# A helical minibinder for a DUF4148 domain protein

The starting design is a 69-residue minibinder whose two helices, joined by a loop, lie against a helical surface of a DUF4148 domain-containing protein from Pseudomonadota. All structures and binding effects here are computed estimates, not measurements.

Target sequence: MIRTGLLLGAFVAAGAFAADGAGVAQRDVNQQNRIAAGLDSGQLTTREAASLEHKESVVGRMEAQALKDGELTAGESAKLDAAQDHVSQAIRHQKHDAQVGNPDSASAERMQASVQRSANQEARIQQGLESGSLSGQEAARLEHGQARVNHRQARSGADGHVGAREAHGMQHSQGRQSARIYGKKHN

Starting design: SELEEEFAAETSALFEQFKEAARPVFLKYGDSEDEESEELFDESFSRVLSSFLRKYAALKRRQARRRAQ

Co-folded model of the target and the binder:
């Protein structure tokens, strides 16, 4: 069973991506990477990225609520899928509108760096869930932290400008979050 | 189809309502990291989320009935 059944059974079972916490985290990774890429290419302005990060913060809190018991029901999974689909559509729409960002501006670079760091942190949460080093409840707590960072990104870029003070605030908040991820994965 | 486009627009509008309903909770509690502020955030956000989830389920039931006709 394990040798043969794991190869076949794991494929089938693992196909329910958005039905579990690791799948939810993987979609978050993908969405943050797409926002970061849009900032890097100029397809997203800083203000557009901030607006998308507010949507990410709302979805992130929804994710944390759904995972709070360490379980993700099929009904909760379907609603999270719908929420993440809505955000994916918003990213696609904003990347293809007539607005062009300046990826070389300090604001775009600061926002891009912060968003890329969020993608990397979501990947660490995903890997913790897949490996078992994070429980569902621990991941729920970490998704609270991710959502808080997303909210700070949204506020910092809301007027299209990310000054040094805002960049340091995002860096500090993400540093604290990085420590929380490390601590929960190794306790 | 025109029907599926209408359904997508209805669903998107409901998510926008949810996003805007959540905004005051984020403005009041979203930057604080202490335990009490997180508890207050969760309590307030739970109410907003529950309202959204009820409306979402009702919307999807109505859309499903219309598809069957």
């Amino acid at each position: 069973m394990i040798r043969t059944g794991l190869l076949l059974g794991a494929f089938v079972a693992a196909g329910a991506f958005a039905a579990d916490g690791a799948g939810v985290a993987q979609r978050d990774v993908n969405q943050q990477n797409r926002i970061a890429a849009g900032l890097d290419s100029g397809q997203l302005t800083t203000r557009e990225a901030a607006s998308l990060e507010h949507k990410e913060s709302v979805v992130g809190r929804m994710e944390a609520q759904a995972l709070k018991d360490g379980e993700l029901t099929a009904g909760e999974s379907a609603k999270l899928d719908a929420a993440q689909d809505h955000v994916s559509q918003a990213i696609r729409h904003q990347k293809h509108d007539a607005q062009v960002g300046n990826p070389d501006s300090a604001s775009a670079e600061r926002m891009q760096a912060s968003v890329q760091r969020s993608a990397n942190q979501e990947a660490r949460i995903q890997q913790g869930l897949e490996s078992g080093s994070l429980s569902g409840q621990e991941a729920a707590r970490l998704e609270h932290g991710q959502a808080r960072v997303n909210h700070r990104q949204a506020r910092s870029g809301a007027d299209g400008h990310v000054g040094a003070r805002e960049a340091h605030g995002m860096q500090h908040s993400q540093g604290r979050q990085s420590a929380r991820i490390y601590g929960k994965k190794h306790n | 189809s025109e029907l599926e486009e209408e359904f997508a627009a209805e669903t998107s509008a409901l998510f926008e309502q949810f996003k805007e309903a959540a905004r005051p909770v984020f403005l009041k509690y979203g930057d604080s990291e202490d335990e009490e502020s997180e508890e207050l955030f969760d309590e307030s956000f739970s109410r907003v989320l529950s309202s959204f989830l009820r409306k979402y389920a009702a919307l999807k039931r109505r859309q499903a009935r219309r598809r069957a006709q």

Helix 1 of the binder runs past target H86, K55, V58 and H54, with binder F26 reaching target S57, R61 and H151. Acidic loop residues D31 and E33 meet a cluster of target arginines. Helix 2 returns past target R61, M62 and Q65 to K79 and A82. Each step edits the binder and is compared with the working design, the best one so far.

## Aromatic residues of helix 2

Step 1 is Y56F, and predicted binding is weaker. Binder Y56 rests against target K79 and A82, whereas the phenylalanine variant cannot be placed reliably on the target. Only a hydroxyl is removed, and the contacts do not explain why that matters here.

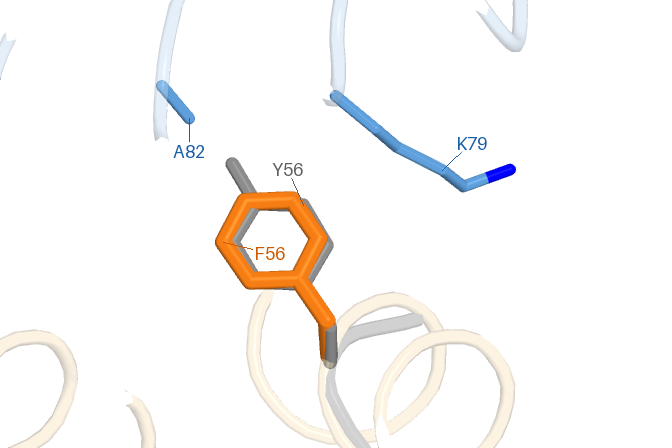
Y56F laid onto the earlier pose near target K79 and A82, with the old side chain gray, the new one orange and target residues blue. Throughout, dashed lines are the polar contacts of just the one model drawn; some don't hold up in repeat predictions, and the text doesn't count them.

In step 2, F45E is also predicted to bind worse, and its placement is uncertain. The binder's ring lies against target R61, M62 and Q65. Glutamate could in principle pair with the arginine, but it probably cannot replace that broad nonpolar surface.

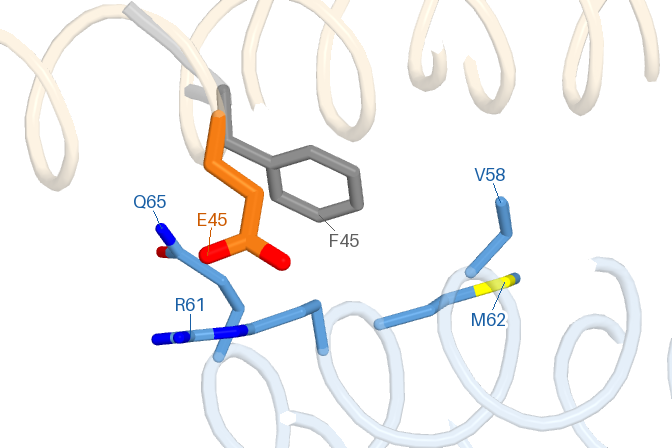
F45E laid onto the earlier pose beside target V58, R61, M62 and Q65.

## Around target H54 and R61

Step 3, R23T, makes the modelled interaction much stronger. Binder R23 only leans against target H54, while threonine keeps that contact and adds a hydrogen bond. Binder D31 also gains a hydrogen bond to target H151. A short polar side chain seems to suit the histidine, and shedding a positive charge may help on this basic surface. T23 enters the working design.

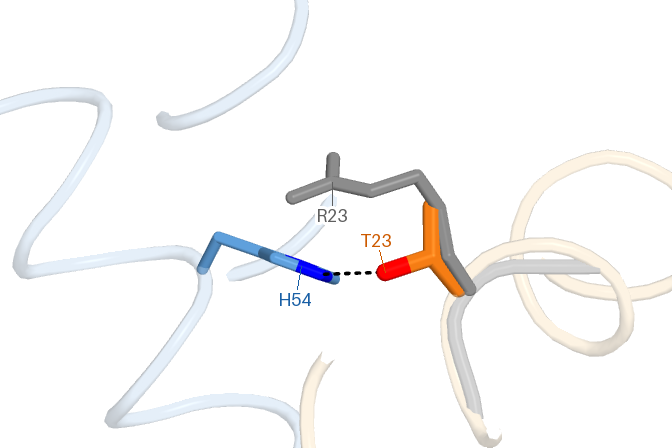
R23T next to target H54.

With F41H in step 4, predicted binding is much weaker. Binder F41 lies against target R61, and the histidine variant has no dependable binding position. The smaller, more polar ring is presumably a poorer partner for the arginine's flat end and aliphatic stem.

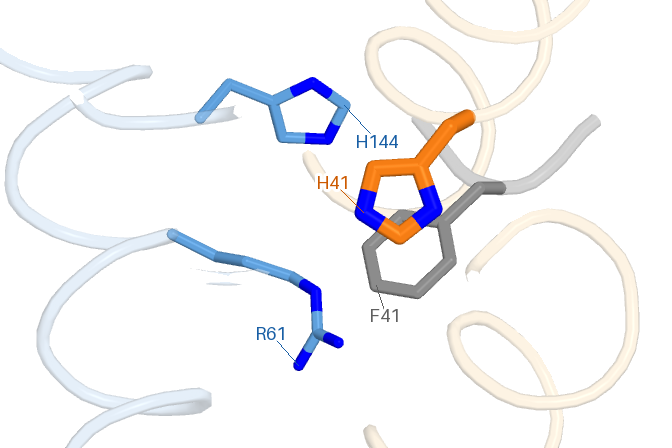
F41H with target R61 and H144.

Step 5 tries E38K, which is far inferior by the score and leaves the pose uncertain. Binder E38 touches target H144 in the working design, and it forms salt bridges with target R61 and R148 in the starting one. A lysine among those arginines is likely to be repelled.

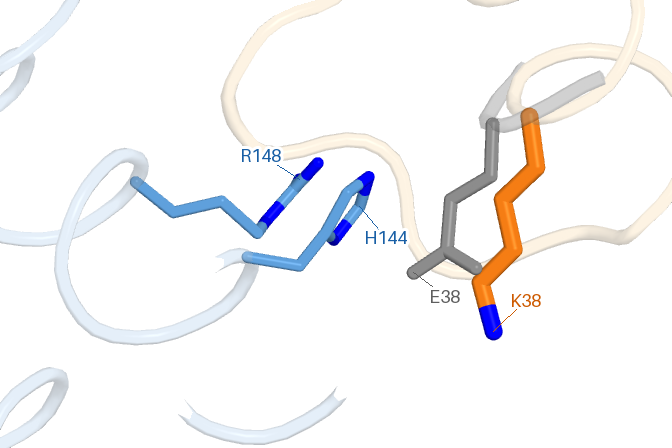
E38K laid onto the earlier pose near target H144 and R148.

K19A, in step 6, is predicted to bind better. Binder K19 touches target H54 but holds its positive charge close to target K55. Alanine removes that charge, which plausibly explains the gain, and its backbone hydrogen-bonds to H54. Binder F18 now reaches target M62, while binder A22 loses target V58. A19 is carried forward.

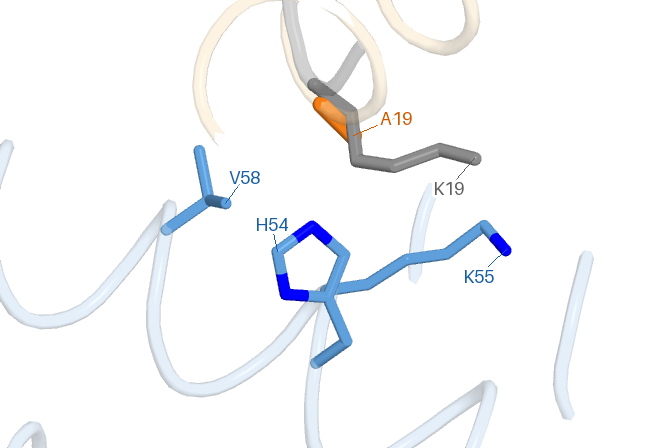
K19A beside target H54, K55 and V58.

## The face toward target V58, M62 and R155

Step 7 combines F18M+F52H, and predicted binding is about the same. Binder M18 covers target V58 and M62 as the phenylalanine does, so another hydrophobic side chain appears able to do this job. Binder F52 only grazes M62, and H52 finds no lasting partner. Elsewhere, binder S12 and F15 pick up target H86 and V58, respectively, and binder S32 loses a backbone hydrogen bond to target R148. Neither edit is kept.

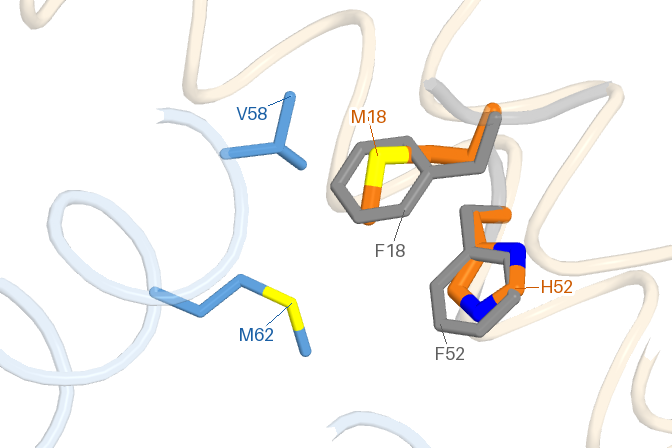
F18M+F52H with target V58 and M62.

In step 8, L27D leaves the modelled interaction essentially unchanged and is not adopted. Binder L27 rests against target R155, and aspartate gives up that contact without forming a steady salt bridge. The position seems to contribute little.

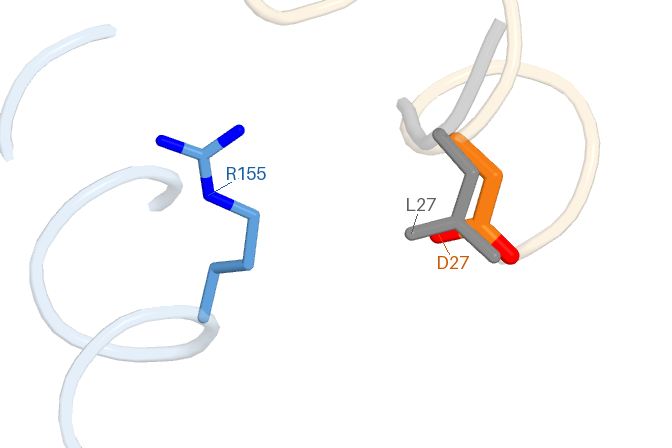
L27D near target R155.

Step 9, F26D, is predicted to bind much worse. Binder F26 nestles among target H54, S57, V58, R61 and H151, and its backbone hydrogen-bonds to H151. Aspartate retains only a touch on H151. Although binder A22 regains target V58, binder F18 loses target M62, and binder E38 and D42 lose their salt bridges to R61. The ring probably both fills this site and helps hold the arginine where the acids can reach it.

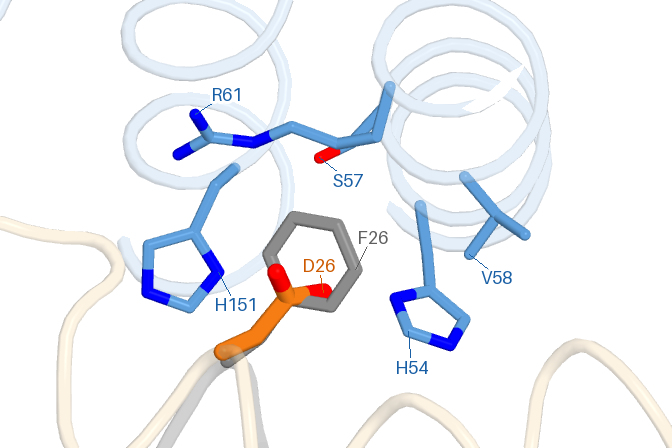
F26D among target H54, S57, V58, R61 and H151.

## The K79 patch and the central interface

With Y56L in step 10, predicted binding hardly changes. Binder Y56 now touches target A82, and leucine makes no consistent contact, so the tyrosine appears to add little at this stage. Y56 stays.

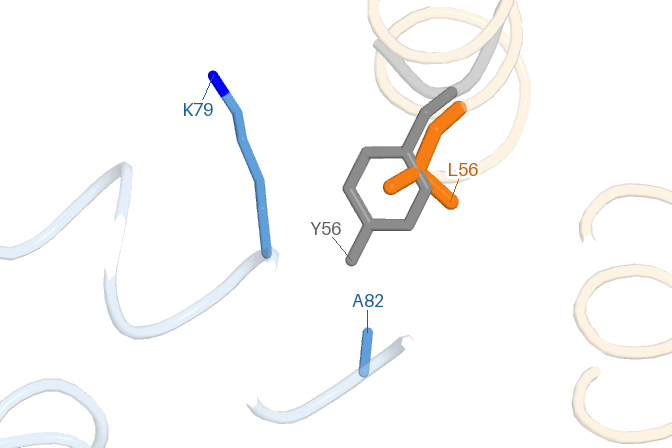
Y56L beside target K79 and A82.

Step 11 pairs A19L+L53E, and the modelled interaction gets stronger. Binder L19 trades the backbone hydrogen bond to target H54 for packing against target K55 and V58, supplying bulk without the original lysine's charge. Binder E53 lies along target K79 as leucine does and adds a salt bridge. Binder A22 and T23 gain packing with V58 and H54, respectively, while binder F26 loses its hydrogen bond to target H151 and binder E33 its salt bridge to target R180. Either edit could account for the gain, and both join the working design.

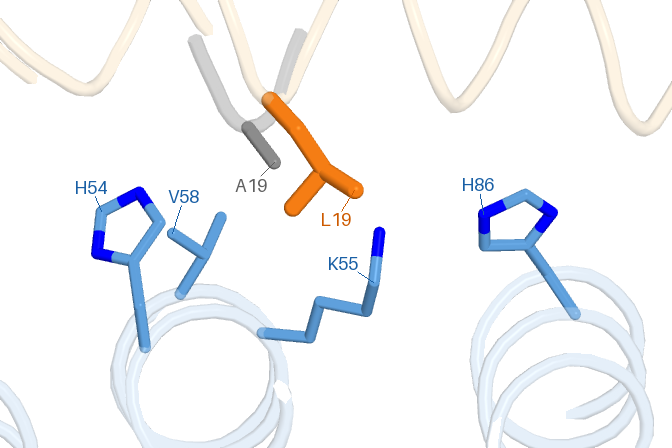
A19L with target H54, K55, V58 and H86.

L27D+D42E, in step 12, is about level by the score. Binder L27 now only brushes target R155, and D27 again has no steady partner. Binder D42 forms a salt bridge with target R61, whereas the longer E42 merely skims target R61, Q65 and H144. A new contact between binder D31 and R155 may offset that loss. The pair is set aside.

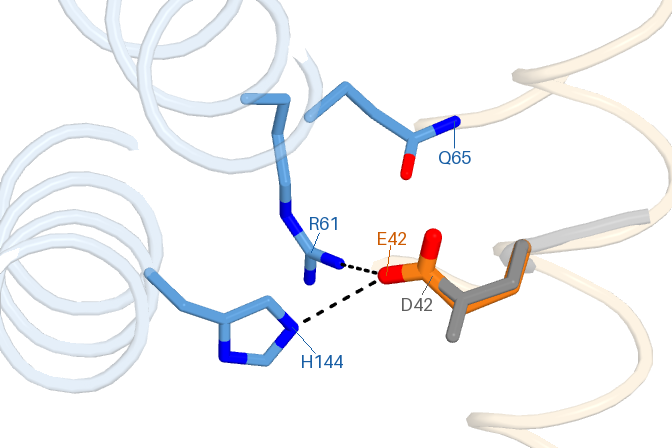
D42E near target R61, Q65 and H144.

In step 13, F45L makes predicted binding much weaker. Binder F45 spans target V58, R61 and M62, but leucine reaches only R61. Together with F45E, this suggests that the site needs the ring's size and shape, and that hydrophobicity alone is insufficient.

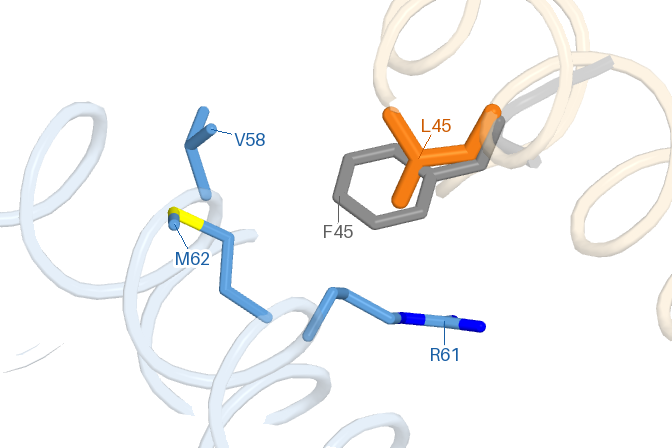
F45L against target V58, R61 and M62.

Step 14 brings D42E+Y56F, which is superior by the score, and both edits are kept. This time binder E42 preserves the salt bridge to target R61. Binder Y56 touches only target K79, while F56 settles against target A78, K79 and A82. Binder F52 also gains K79, and binder F45 loses target M62. The wider nonpolar contact may help, but the credit cannot be divided between the edits. Y56F alone lowers predicted binding in step 1, so its effect seems to depend on the surrounding sequence.

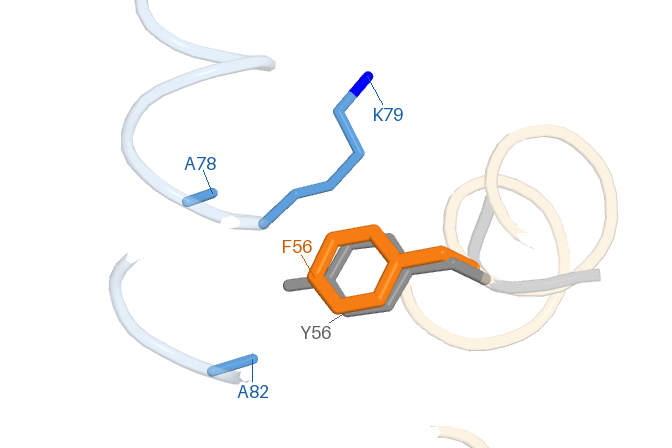
Y56F beside target A78, K79 and A82.

With F45S+F56E in step 15, the modelled interaction gets much weaker, and no reliable pose emerges. The edits remove the binder's ring at target R61 and its ring over target A78, K79 and A82. Position 45 is already sensitive to single edits, so the cost of E56 itself is unclear.

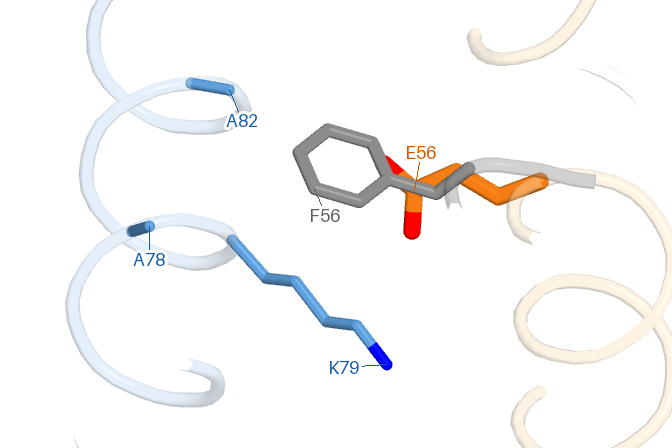
F56E with target A78, K79 and A82.

## The loop

Step 16, G30L, is predicted to bind about as well as the working design. Binder G30 scarcely meets target H151, whereas leucine contacts target R61 and H151 and makes a backbone hydrogen bond to target R148. Binder L27 gains target R155, but binder F26 loses H151 and binder A22 loses target V58. The gains and losses appear to cancel, and glycine stays.

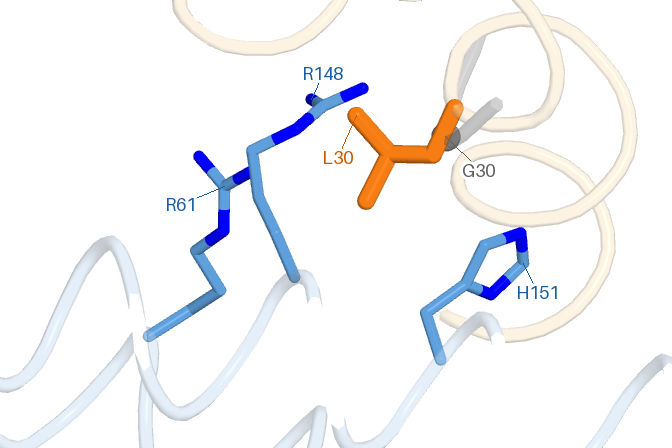
G30L among target R61, R148 and H151.

## What the target wants

The best design overall comes from step 14. It carries K19L+R23T+D42E+L53E+Y56F and is predicted to bind much better than the starting design.

Final design: SELEEEFAAETSALFEQFLEAATPVFLKYGDSEDEESEELFEESFSRVLSSFERKFAALKRRQARRRAQ

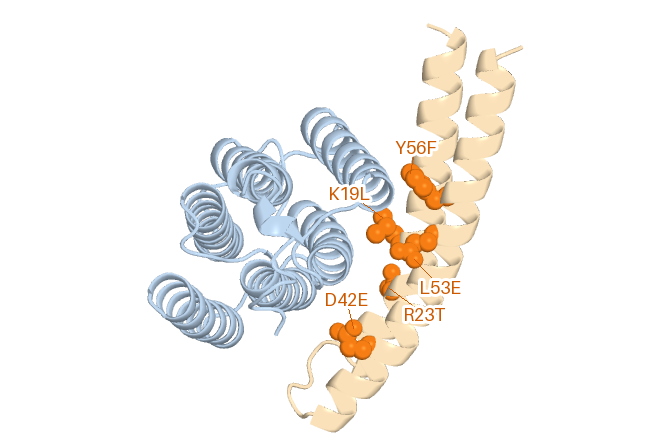
The final complex, with the target pale blue, the binder pale orange and side chains that differ from the start as orange spheres.

The predictions favor phenylalanines at binder positions 26, 41 and 45, gathered around target R61. Every replacement tried there weakens predicted binding, even leucine at 45. Hydrophobic binder residues F15, F18, L19 and L49 extend the interface over the patch around target V58 and M62, and F56 covers target A78, K79 and A82, although the preference at 56 depends on context.

Around this core, the modelled interface favors acids facing the target's basic residues: binder E38 and E42 at R61, E53 at K79, E16 at K55, and D31 and E33 at the arginines by the loop. Of these, E38 has the most direct support. Threonine at binder position 23 suits target H54, while positions 27 and 30 gain nothing from the edits tried.

By these predictions, a binder should avoid positive charge at positions 19 and 38 and the long arginine at 23. It should also keep its core rings, since an acid at 26 or 45 is a poor substitute even with a target arginine close by.